Nanobody against an NlpC/P60 domain protein: mutation-by-mutation notes on the interface

The residue to look at first on this site is a leucine on a helix, with an aspartate three positions before it on the same helix. Together they offer a binder a greasy contact right next to a negative charge. The target is an NlpC/P60 domain-containing protein from unclassified Gammaproteobacteria, and the binder is a nanobody (VHH).

Target sequence: MRMRDSAGLAGILTTLLLAAGCADTPARDPRGHGASVPEPALRAPIADLALAMVGVPYRYGGSDPDEGFDCSGLVYYTYTSNGYAVPRTSRAQFAVARPIPLAEAAAGDLVFFKDEAKLSHVGIYLGDGRFVHAPSSGGTVRVAKLDAPYYQEHLVAVGRLLP
Starting nanobody: QVQLQESGGGLVQAGGSLRLSCAASGTTSGYIYTGWYRQAPGKQREWVAGIFSTGRILYADFVKGRFTISRDNAKNTVFLQMNSLKPEDTAVYYCNRISRSPGSGDPPWGKGTQVTVSS

Co-folded model of the target and the binder:
């Protein structure tokens, strides 16, 4: 453990990440997204950490700022760094999240998107129709707006992790 | 609205120290985070360290206690003290500042300051 263990059985499955590719689309705020929510004390550090990661490169399978992030890796990092256990993949994150109406969304909640009929992407809501995500190879973590046509058409749900 | 200027880079021997500065001018209210990043030739930009307006500090694992971030609010400046420098720390170092209401798209970057660590 403390030693260099070359047990890097590298490559054996740890990189078995499902495609989390996401479209990078110009943003436009939807109206009426959640008012500032009192429970921010529990989720605001998550949203703030997500904002702090803006500019970190995308990396398929990545889950920390040193290596870069994919979309669900950003969620994983921000939540686990604030002491919460969450699943690694966007599909598993969607499965455990409690769905909530967009009008009730608060900073730190998750926004899930589909491509075709398939869940394909996740971001972290900031409030006021904005979210942070790691969009795709070649890009960086950045802010986007839910009212952009692509995101409006592809939004599946807003989900809340945590009680 | 915020303009960032990095400074303090230069050539230094391995094991040496440098102190980088990220000075902000223009409208600076409402920011929540200032971060340091670096980019070596042919590599992606990587995150190094950052400080929240609340004072919370984060470091990349490769820093390993060698770098210290701090700030001077009166001068609207964030510093990165880099000790025990290694040749692998050679890169252009950038700072970035995130507001509470950032725009979409690419984050604003400073012009960067070159750090070169010779063996």
């Amino acid at each position: 453990m403390r030693m260099r263990d070359s047990a890097g059985l590298a490559g054996i499955l740890t990189t078995l990440l499902l495609a989390a590719g996401c479209a990078d689309t110009p943003a436009r705020d939807p109206r009426g997204h959640g008012a500032s929510v009192p429970e921010p004390a529990l989720r605001a550090p998550i949203a703030d950490l997500a904002l702090a990661m803006v500019g970190v490169p995308y990396r398929y399978g990545g889950s920390d700022p040193d290596e870069g992030f994919d979309c669900s890796g950003l969620v994983y990092y921000t939540y686990t760094s604030n002491g919460y256990a969450v699943p690694r993949t966007s599909r598993a994150q969607f499965a455990v999240a409690r769905p909530i109406p967009l009008a009730e969304a608060a900073a730190g909640d998750l926004v899930f998107f589909k491509d075709e009929a398939k869940l394909s992407h996740v971001g972290i809501y900031l409030g006021d129709g904005r979210f942070v995500h790691a969009p795709s190879s070649g890009g960086t973590v950045r802010v986007a707006k839910l009212d952009a046509p692509y995101y409006q058409e592809h939004l599946v749900a807003v989900g809340r992790l945590l009680p | 609205q915020v303009q960032l200027q990095e400074s303090g880079g230069g050539l230094v021997q391995a094991g040496g120290s440098l102190r980088l500065s990220c000075a902000a001018s223009g409208t600076t209210s409402g920011y929540i985070y200032t971060g340091w990043y670096r980019q070596a030739p042919g590599k992606q930009r990587e995150w190094v360290a950052g400080i929240f307006s609340t004072g919370r500090i984060l470091y990349a694992d490769f820093v390993k206690g060698r770098f210290t971030i701090s700030r001077d609010n009166a001068k609207n400046t964030v510093f990165l003290q880099m000790n025990s420098l290694k040749p692998e720390d050679t890169a252009v170092y950038y700072c970035n500042r995130i507001s509470r209401s950032p725009g979409s798209g690419d984050p604003p970057w400073g012009k960067g300051t070159q750090v070169t660590v010779s063996s």

Numbering simply counts along each chain. The leucine is target L51 and the aspartate is target D48. Around them lie target A52 and V54, a strand carrying R142 and V143, the strand residue R130, and a loop with P57, P65 and D66.

In the starting model, binder I32 (CDR1) sat against D48 and L51, Y33 (CDR1) against A52, and F52 (CDR2) against D48, L49 and A52. In CDR3, I98 covered L51 and V54, P102 touched L51 and V143, and D106 formed a salt bridge with R142. Framework residues Y37, Q44 and W47 rested on the V54 to P65 stretch. Every structure here, and every gain, loss or tie, is a computed estimate; nothing was measured in a lab.

1. Relative to the running best, which at this point was the start, S104Q/G105P was predicted to bind much worse. Both positions are in CDR3. S104 had only grazed target V143, A144 and K145, while G105 shared a backbone-to-backbone hydrogen bond with V143. With both mutations in, the model no longer placed either residue reliably. Proline is a poor stand-in for glycine where the backbone itself does the bonding, which may be part of the reason, but the pair can't be separated here. The start stayed the running best.

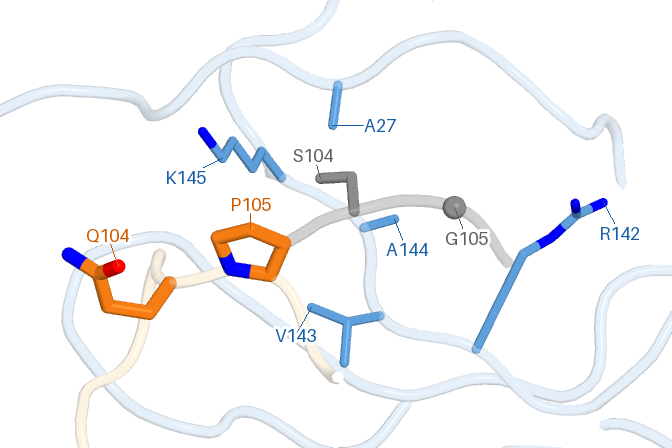
S104Q/G105P laid onto the earlier design's pose, with the old side chains gray, the new ones orange and target residues A27, R142, V143, A144 and K145 blue. The close-ups each come from a single predicted structure, whose polar contacts are dashed; the description keeps to bonds found in a majority of the models.

2. Swapped into the running best, the I98T/P102L change was predicted to boost binding to the target. T98 kept its contact with target L51 but gave up V54. L102 did more than the proline before it: it reached L51, V54 and V143, and its backbone hydrogen-bonded to R130. A larger greasy side chain among those residues is a likely reason, though the two mutations arrived together. Both were carried forward.

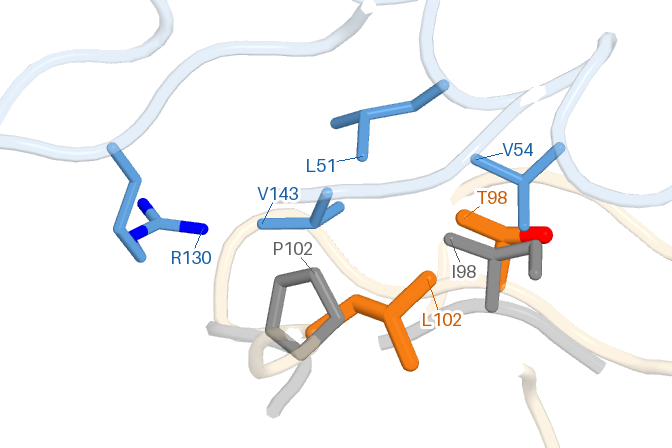
I98T/P102L beside target residues L51, V54, R130 and V143.

3. Now, when it comes to S101T, binding to the target was predicted to get much worse. S101, in CDR3, had made only light contact with target R130, and the threonine had no dependable placement at all. Threonine is only slightly bigger than serine, so the lost contact is too small to explain a drop of this size. The mutation was dropped.

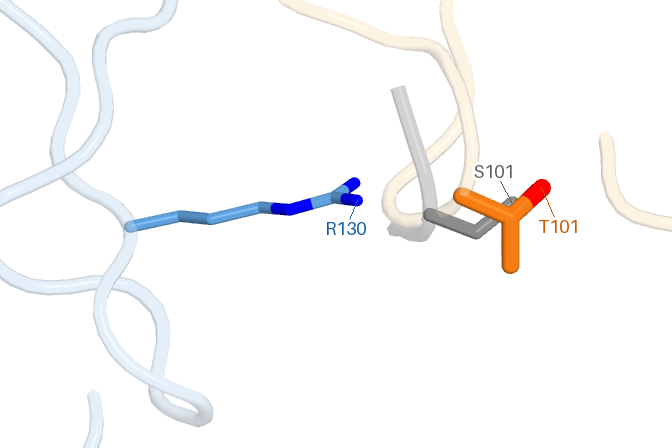
S101T near target residue R130.

4. Relative to the running best, I32V was predicted to bind much worse. I32 in CDR1 had rested on both target D48 and L51; V32 still reached D48 but no longer L51. Valine is one carbon shorter, and the likely reading is that it was too small to fill the space by the leucine. I32 was kept.

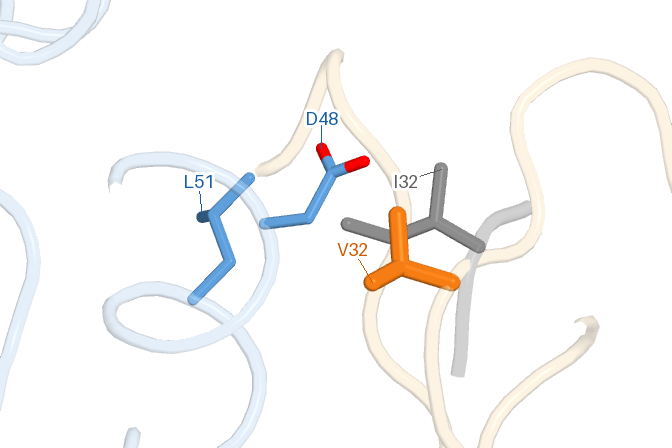
I32V beside target residues D48 and L51.

5. Swapped into the running best, the R56E/I57L change was predicted to impair binding to the target severely. In CDR2, R56 had brushed target S81 and N82, and I57 had no lasting contact with the target. Neither replacement settled into a trustworthy position. R56E reverses a charge, which is the more drastic of the two swaps, but the contacts don't show which one did the damage. Neither was kept.

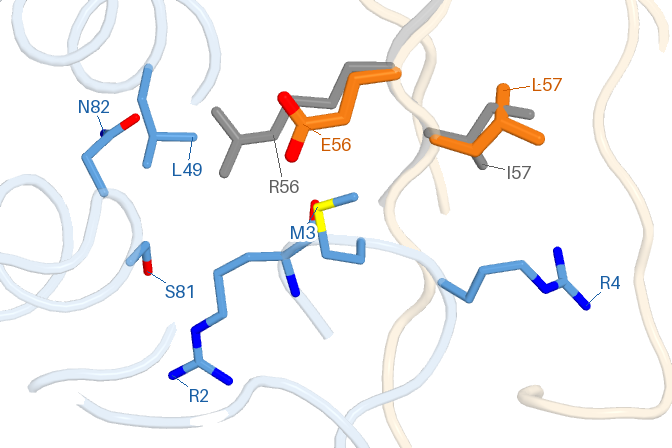
R56E/I57L laid onto the earlier design's pose, with target residues R2, M3, R4, L49, S81 and N82.

6. Now, when it comes to I32G/L58I, binding to the target was predicted to get much worse. Glycine at 32 removed the whole side chain that had covered target D48 and L51. L58, in CDR2, had only lightly touched L49, M53 and Y77, and I58 was not placed with confidence. Since I32V alone was already predicted to hurt, losing I32 may well be enough to account for this, leaving L58I unjudged. The running best didn't change.

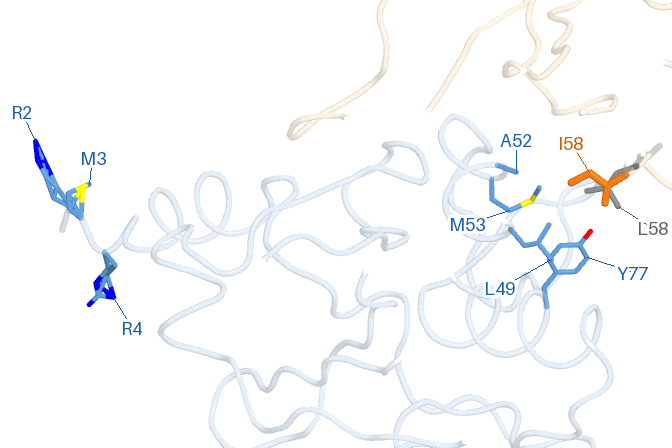
L58I, with target residues R2, M3, R4, L49, A52, M53 and Y77.

7. Relative to the running best, R100Y/L102P was predicted to bind much worse. By this stage R100 in CDR3 held a salt bridge with target D48, rested on L51 and made a backbone hydrogen bond to R130. L102 covered L51, V54 and V143. The model lost its grip on both positions. Tyrosine has no positive charge to offer D48, a plausible part of the loss, but L102P came along with it, so the blame can't be split. Both were rejected.

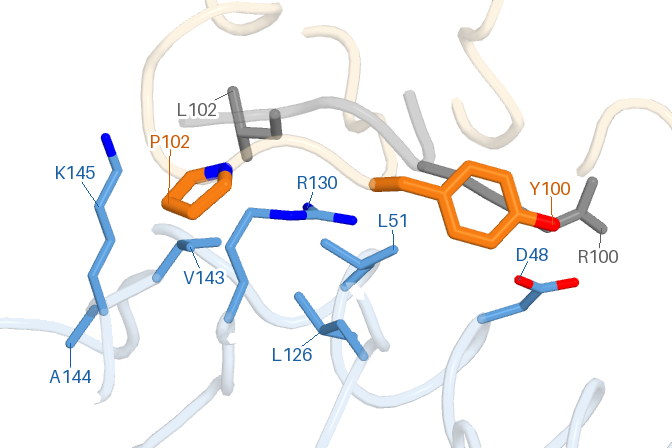
R100Y/L102P laid onto the earlier design's pose, with target residues D48, L51, L126, R130, V143, A144 and K145.

8. Swapped into the running best, the T98I change was predicted to boost binding to the target by a wide margin. This put the original isoleucine back, now next to L102. Both T98 and I98 rested on target L51, and the salt bridge between D106 and R142 disappeared, so the contacts alone don't explain the gain. A fully greasy side chain suiting L51 better than threonine is the likely reason. I98 was carried forward, so the running best now differed from the start only by P102L.

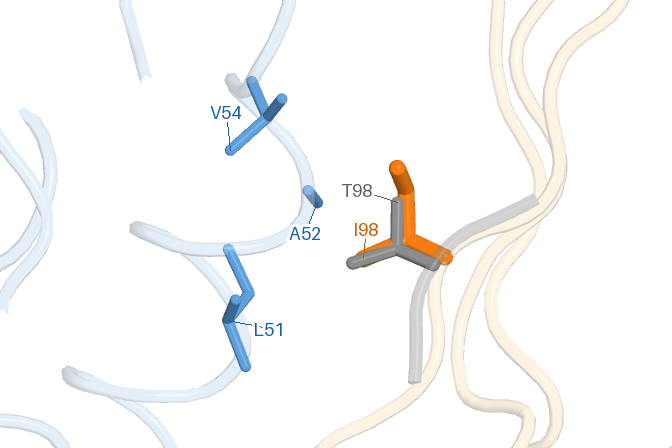
T98I beside target residues L51, A52 and V54.

9. Now, when it comes to G105D, binding to the target was predicted to get much worse. G105 had no lasting contact with the target in this running best, and D105 could not be placed reliably. With no contact to lose, the interface gives no direct explanation; a position that tolerates little beyond glycine is one guess, in line with round 1. G105 stayed.

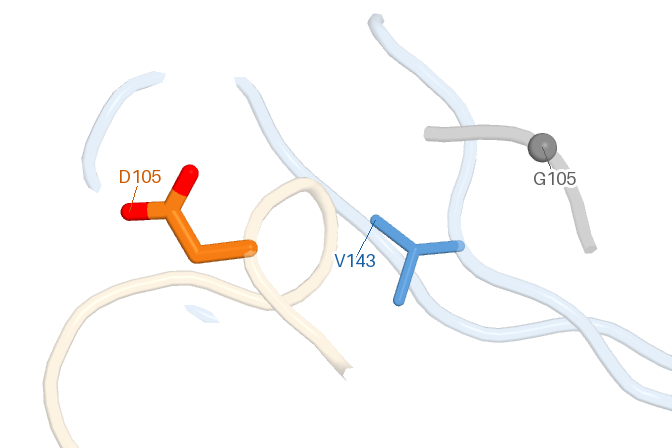
G105D laid onto the earlier design's pose, near target residue V143.

10. Relative to the running best, Y33F/I98F was predicted to bind about the same. F33 kept its place against target A52 without tyrosine's hydroxyl, and F98 touched both L51 and V54. W47 picked up a side-chain hydrogen bond to the backbone of A52 and a contact with M53, while R56 lost its own bond to the backbone of S81. Aromatic character was kept at 33, which may be why nothing gave way. With no gain, the pair was not adopted.

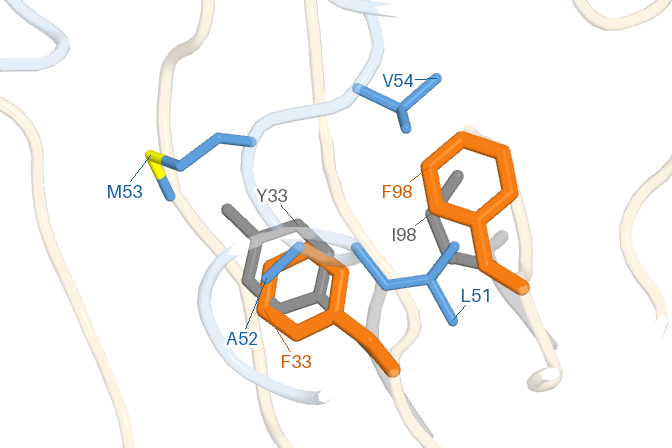
Y33F/I98F beside target residues L51, A52, M53 and V54.

11. Swapped into the running best, the I98W change was predicted to impair binding to the target severely. I98 had been resting on target L51; W98 found no secure position there. Tryptophan is much bulkier than isoleucine, and probably too large for this spot. I98 stayed.

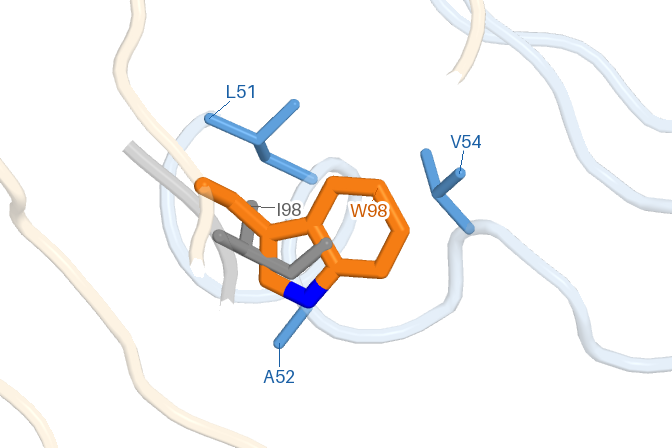
I98W near target residues L51, A52 and V54.

12. Now, when it comes to Y33I/S101K, binding to the target was predicted to get much worse. Y33 had covered target A52, and S101 had grazed R130; neither replacement was placed with confidence. Lysine brings a positive charge towards an arginine, an unpromising match, but I33 also gives up the aromatic ring, and the pair can't be untangled. Both were dropped.

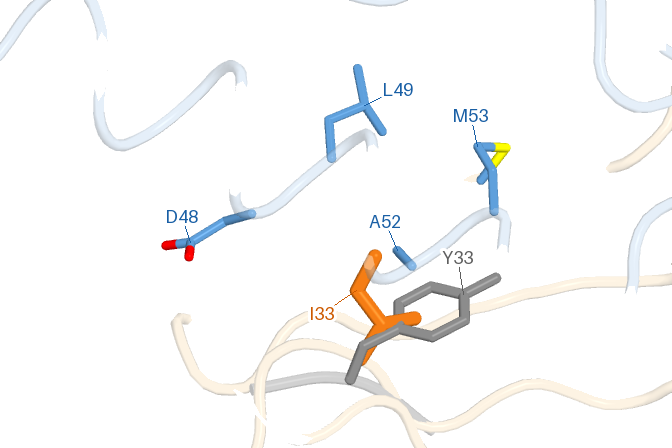
Y33I laid onto the earlier design's pose, with target residues D48, L49, A52 and M53.

13. Relative to the running best, F52L/S99D was predicted to bind better. Oddly, the direct contacts shrank: F52 had rested on target D48, L49 and A52, while L52 only skimmed L49 and A52. D99 in CDR3 touched L51 as lightly as S99 had. W47 gained a contact with D66, but that hardly explains the improvement, and neither mutation can claim it alone. Both were carried forward.

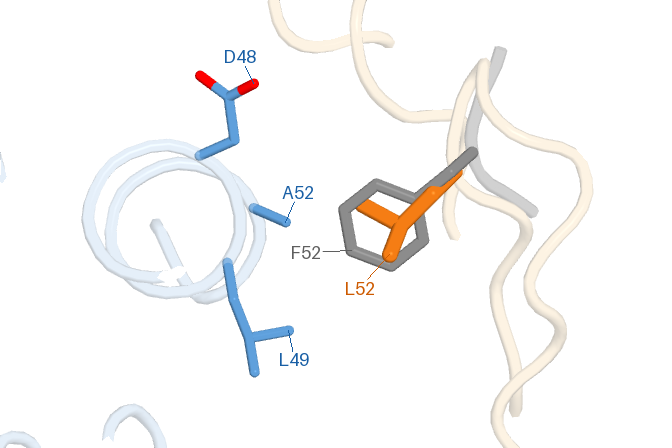
F52L beside target residues D48, L49 and A52.

14. Swapped into the running best, the L102S change was predicted to impair binding to the target. S102 kept the backbone hydrogen bond to target R130 but lost L51, V54 and V143. G105 regained its backbone bond with V143, and D106 found a hydrogen bond to T140, yet these didn't make up the difference. The likely lesson is that this spot needs a greasy side chain. L102 was kept.

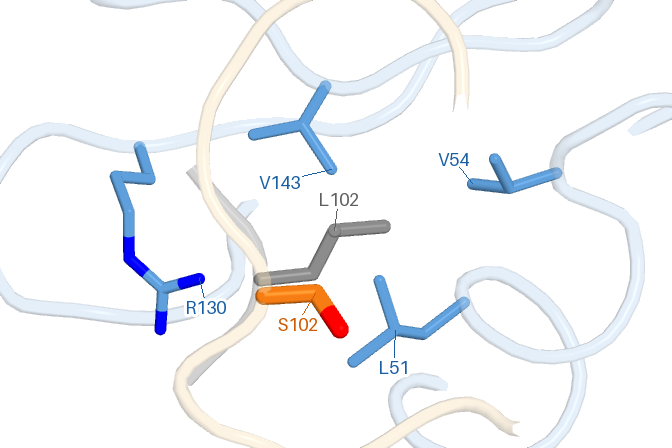
L102S beside target residues L51, V54, R130 and V143.

15. Now, when it comes to Y33R/I98M, binding to the target was predicted to get much worse. Y33 had rested on target A52, and I98 on L51 and V54; the model was sure of neither new side chain. A charged arginine facing a small, nonpolar alanine is a likely weak point, though I98M may share the blame. Neither was kept.

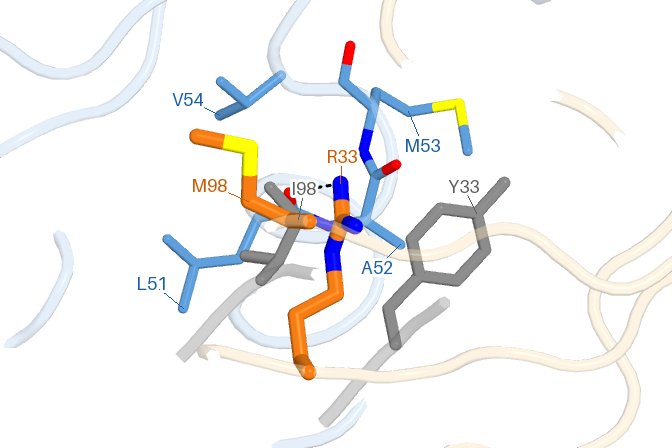
Y33R/I98M near target residues L51, A52, M53 and V54.

16. Relative to the running best, L52M/L102Y was predicted to bind about the same. M52 made fuller contact with target D48, L49 and A52 than L52 had, and Y102 kept every contact of L102, including the backbone bond to R130. Tyrosine is large and partly greasy, which probably let it stand in for leucine. With no gain, the running best stood.

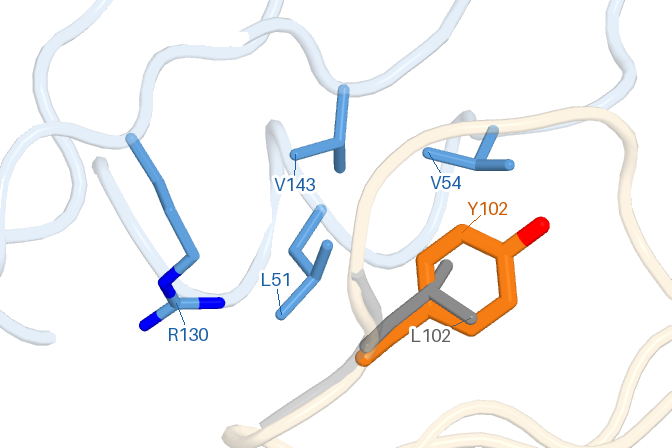
L102Y beside target residues L51, V54, R130 and V143.

The overall best was therefore the design from round 13, which carries P102L, F52L and S99D relative to the start and is predicted to bind far better than it.

Final nanobody: QVQLQESGGGLVQAGGSLRLSCAASGTTSGYIYTGWYRQAPGKQREWVAGILSTGRILYADFVKGRFTISRDNAKNTVFLQMNSLKPEDTAVYYCNRIDRSLGSGDPPWGKGTQVTVSS

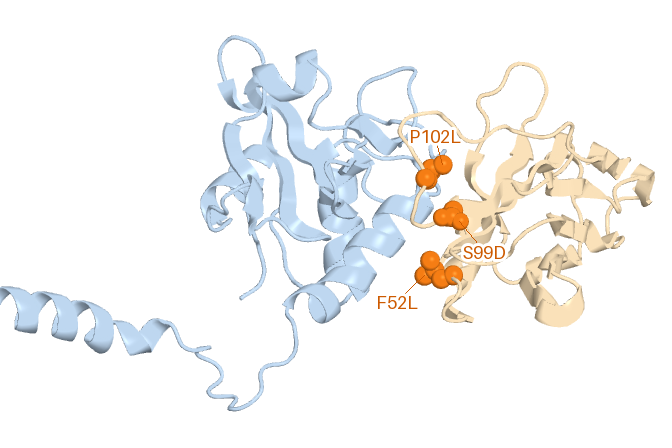
The whole final complex, target pale blue and binder pale orange, with the side chains that differ from the start shown as orange spheres.

So what does this target want? The predictions favor a greasy core around target L51, V54 and V143. Position 98 does best with isoleucine: threonine was weaker, tryptophan failed, and phenylalanine held up only in a pair. Position 102 wants a sizeable, largely greasy side chain: leucine worked, tyrosine looked equivalent alongside L52M, and serine lost ground. Position 32 should stay isoleucine, since even valine was costly.

Position 33 seems to want an aromatic ring against A52, although its variants were all tested in pairs. R100 is worth keeping for its salt bridge with D48, with the same caution. At 52, leucine came in with a winning pair and methionine looked no better, so more contact there is not clearly a benefit.

Avoid changing S101, where threonine alone was harmful, and G105, where aspartate alone was too. Leave R56 and I57 alone unless they can be tested separately. The framework contacts from Y37, Q44 and W47 were never mutated, so their importance is only suggested by the model.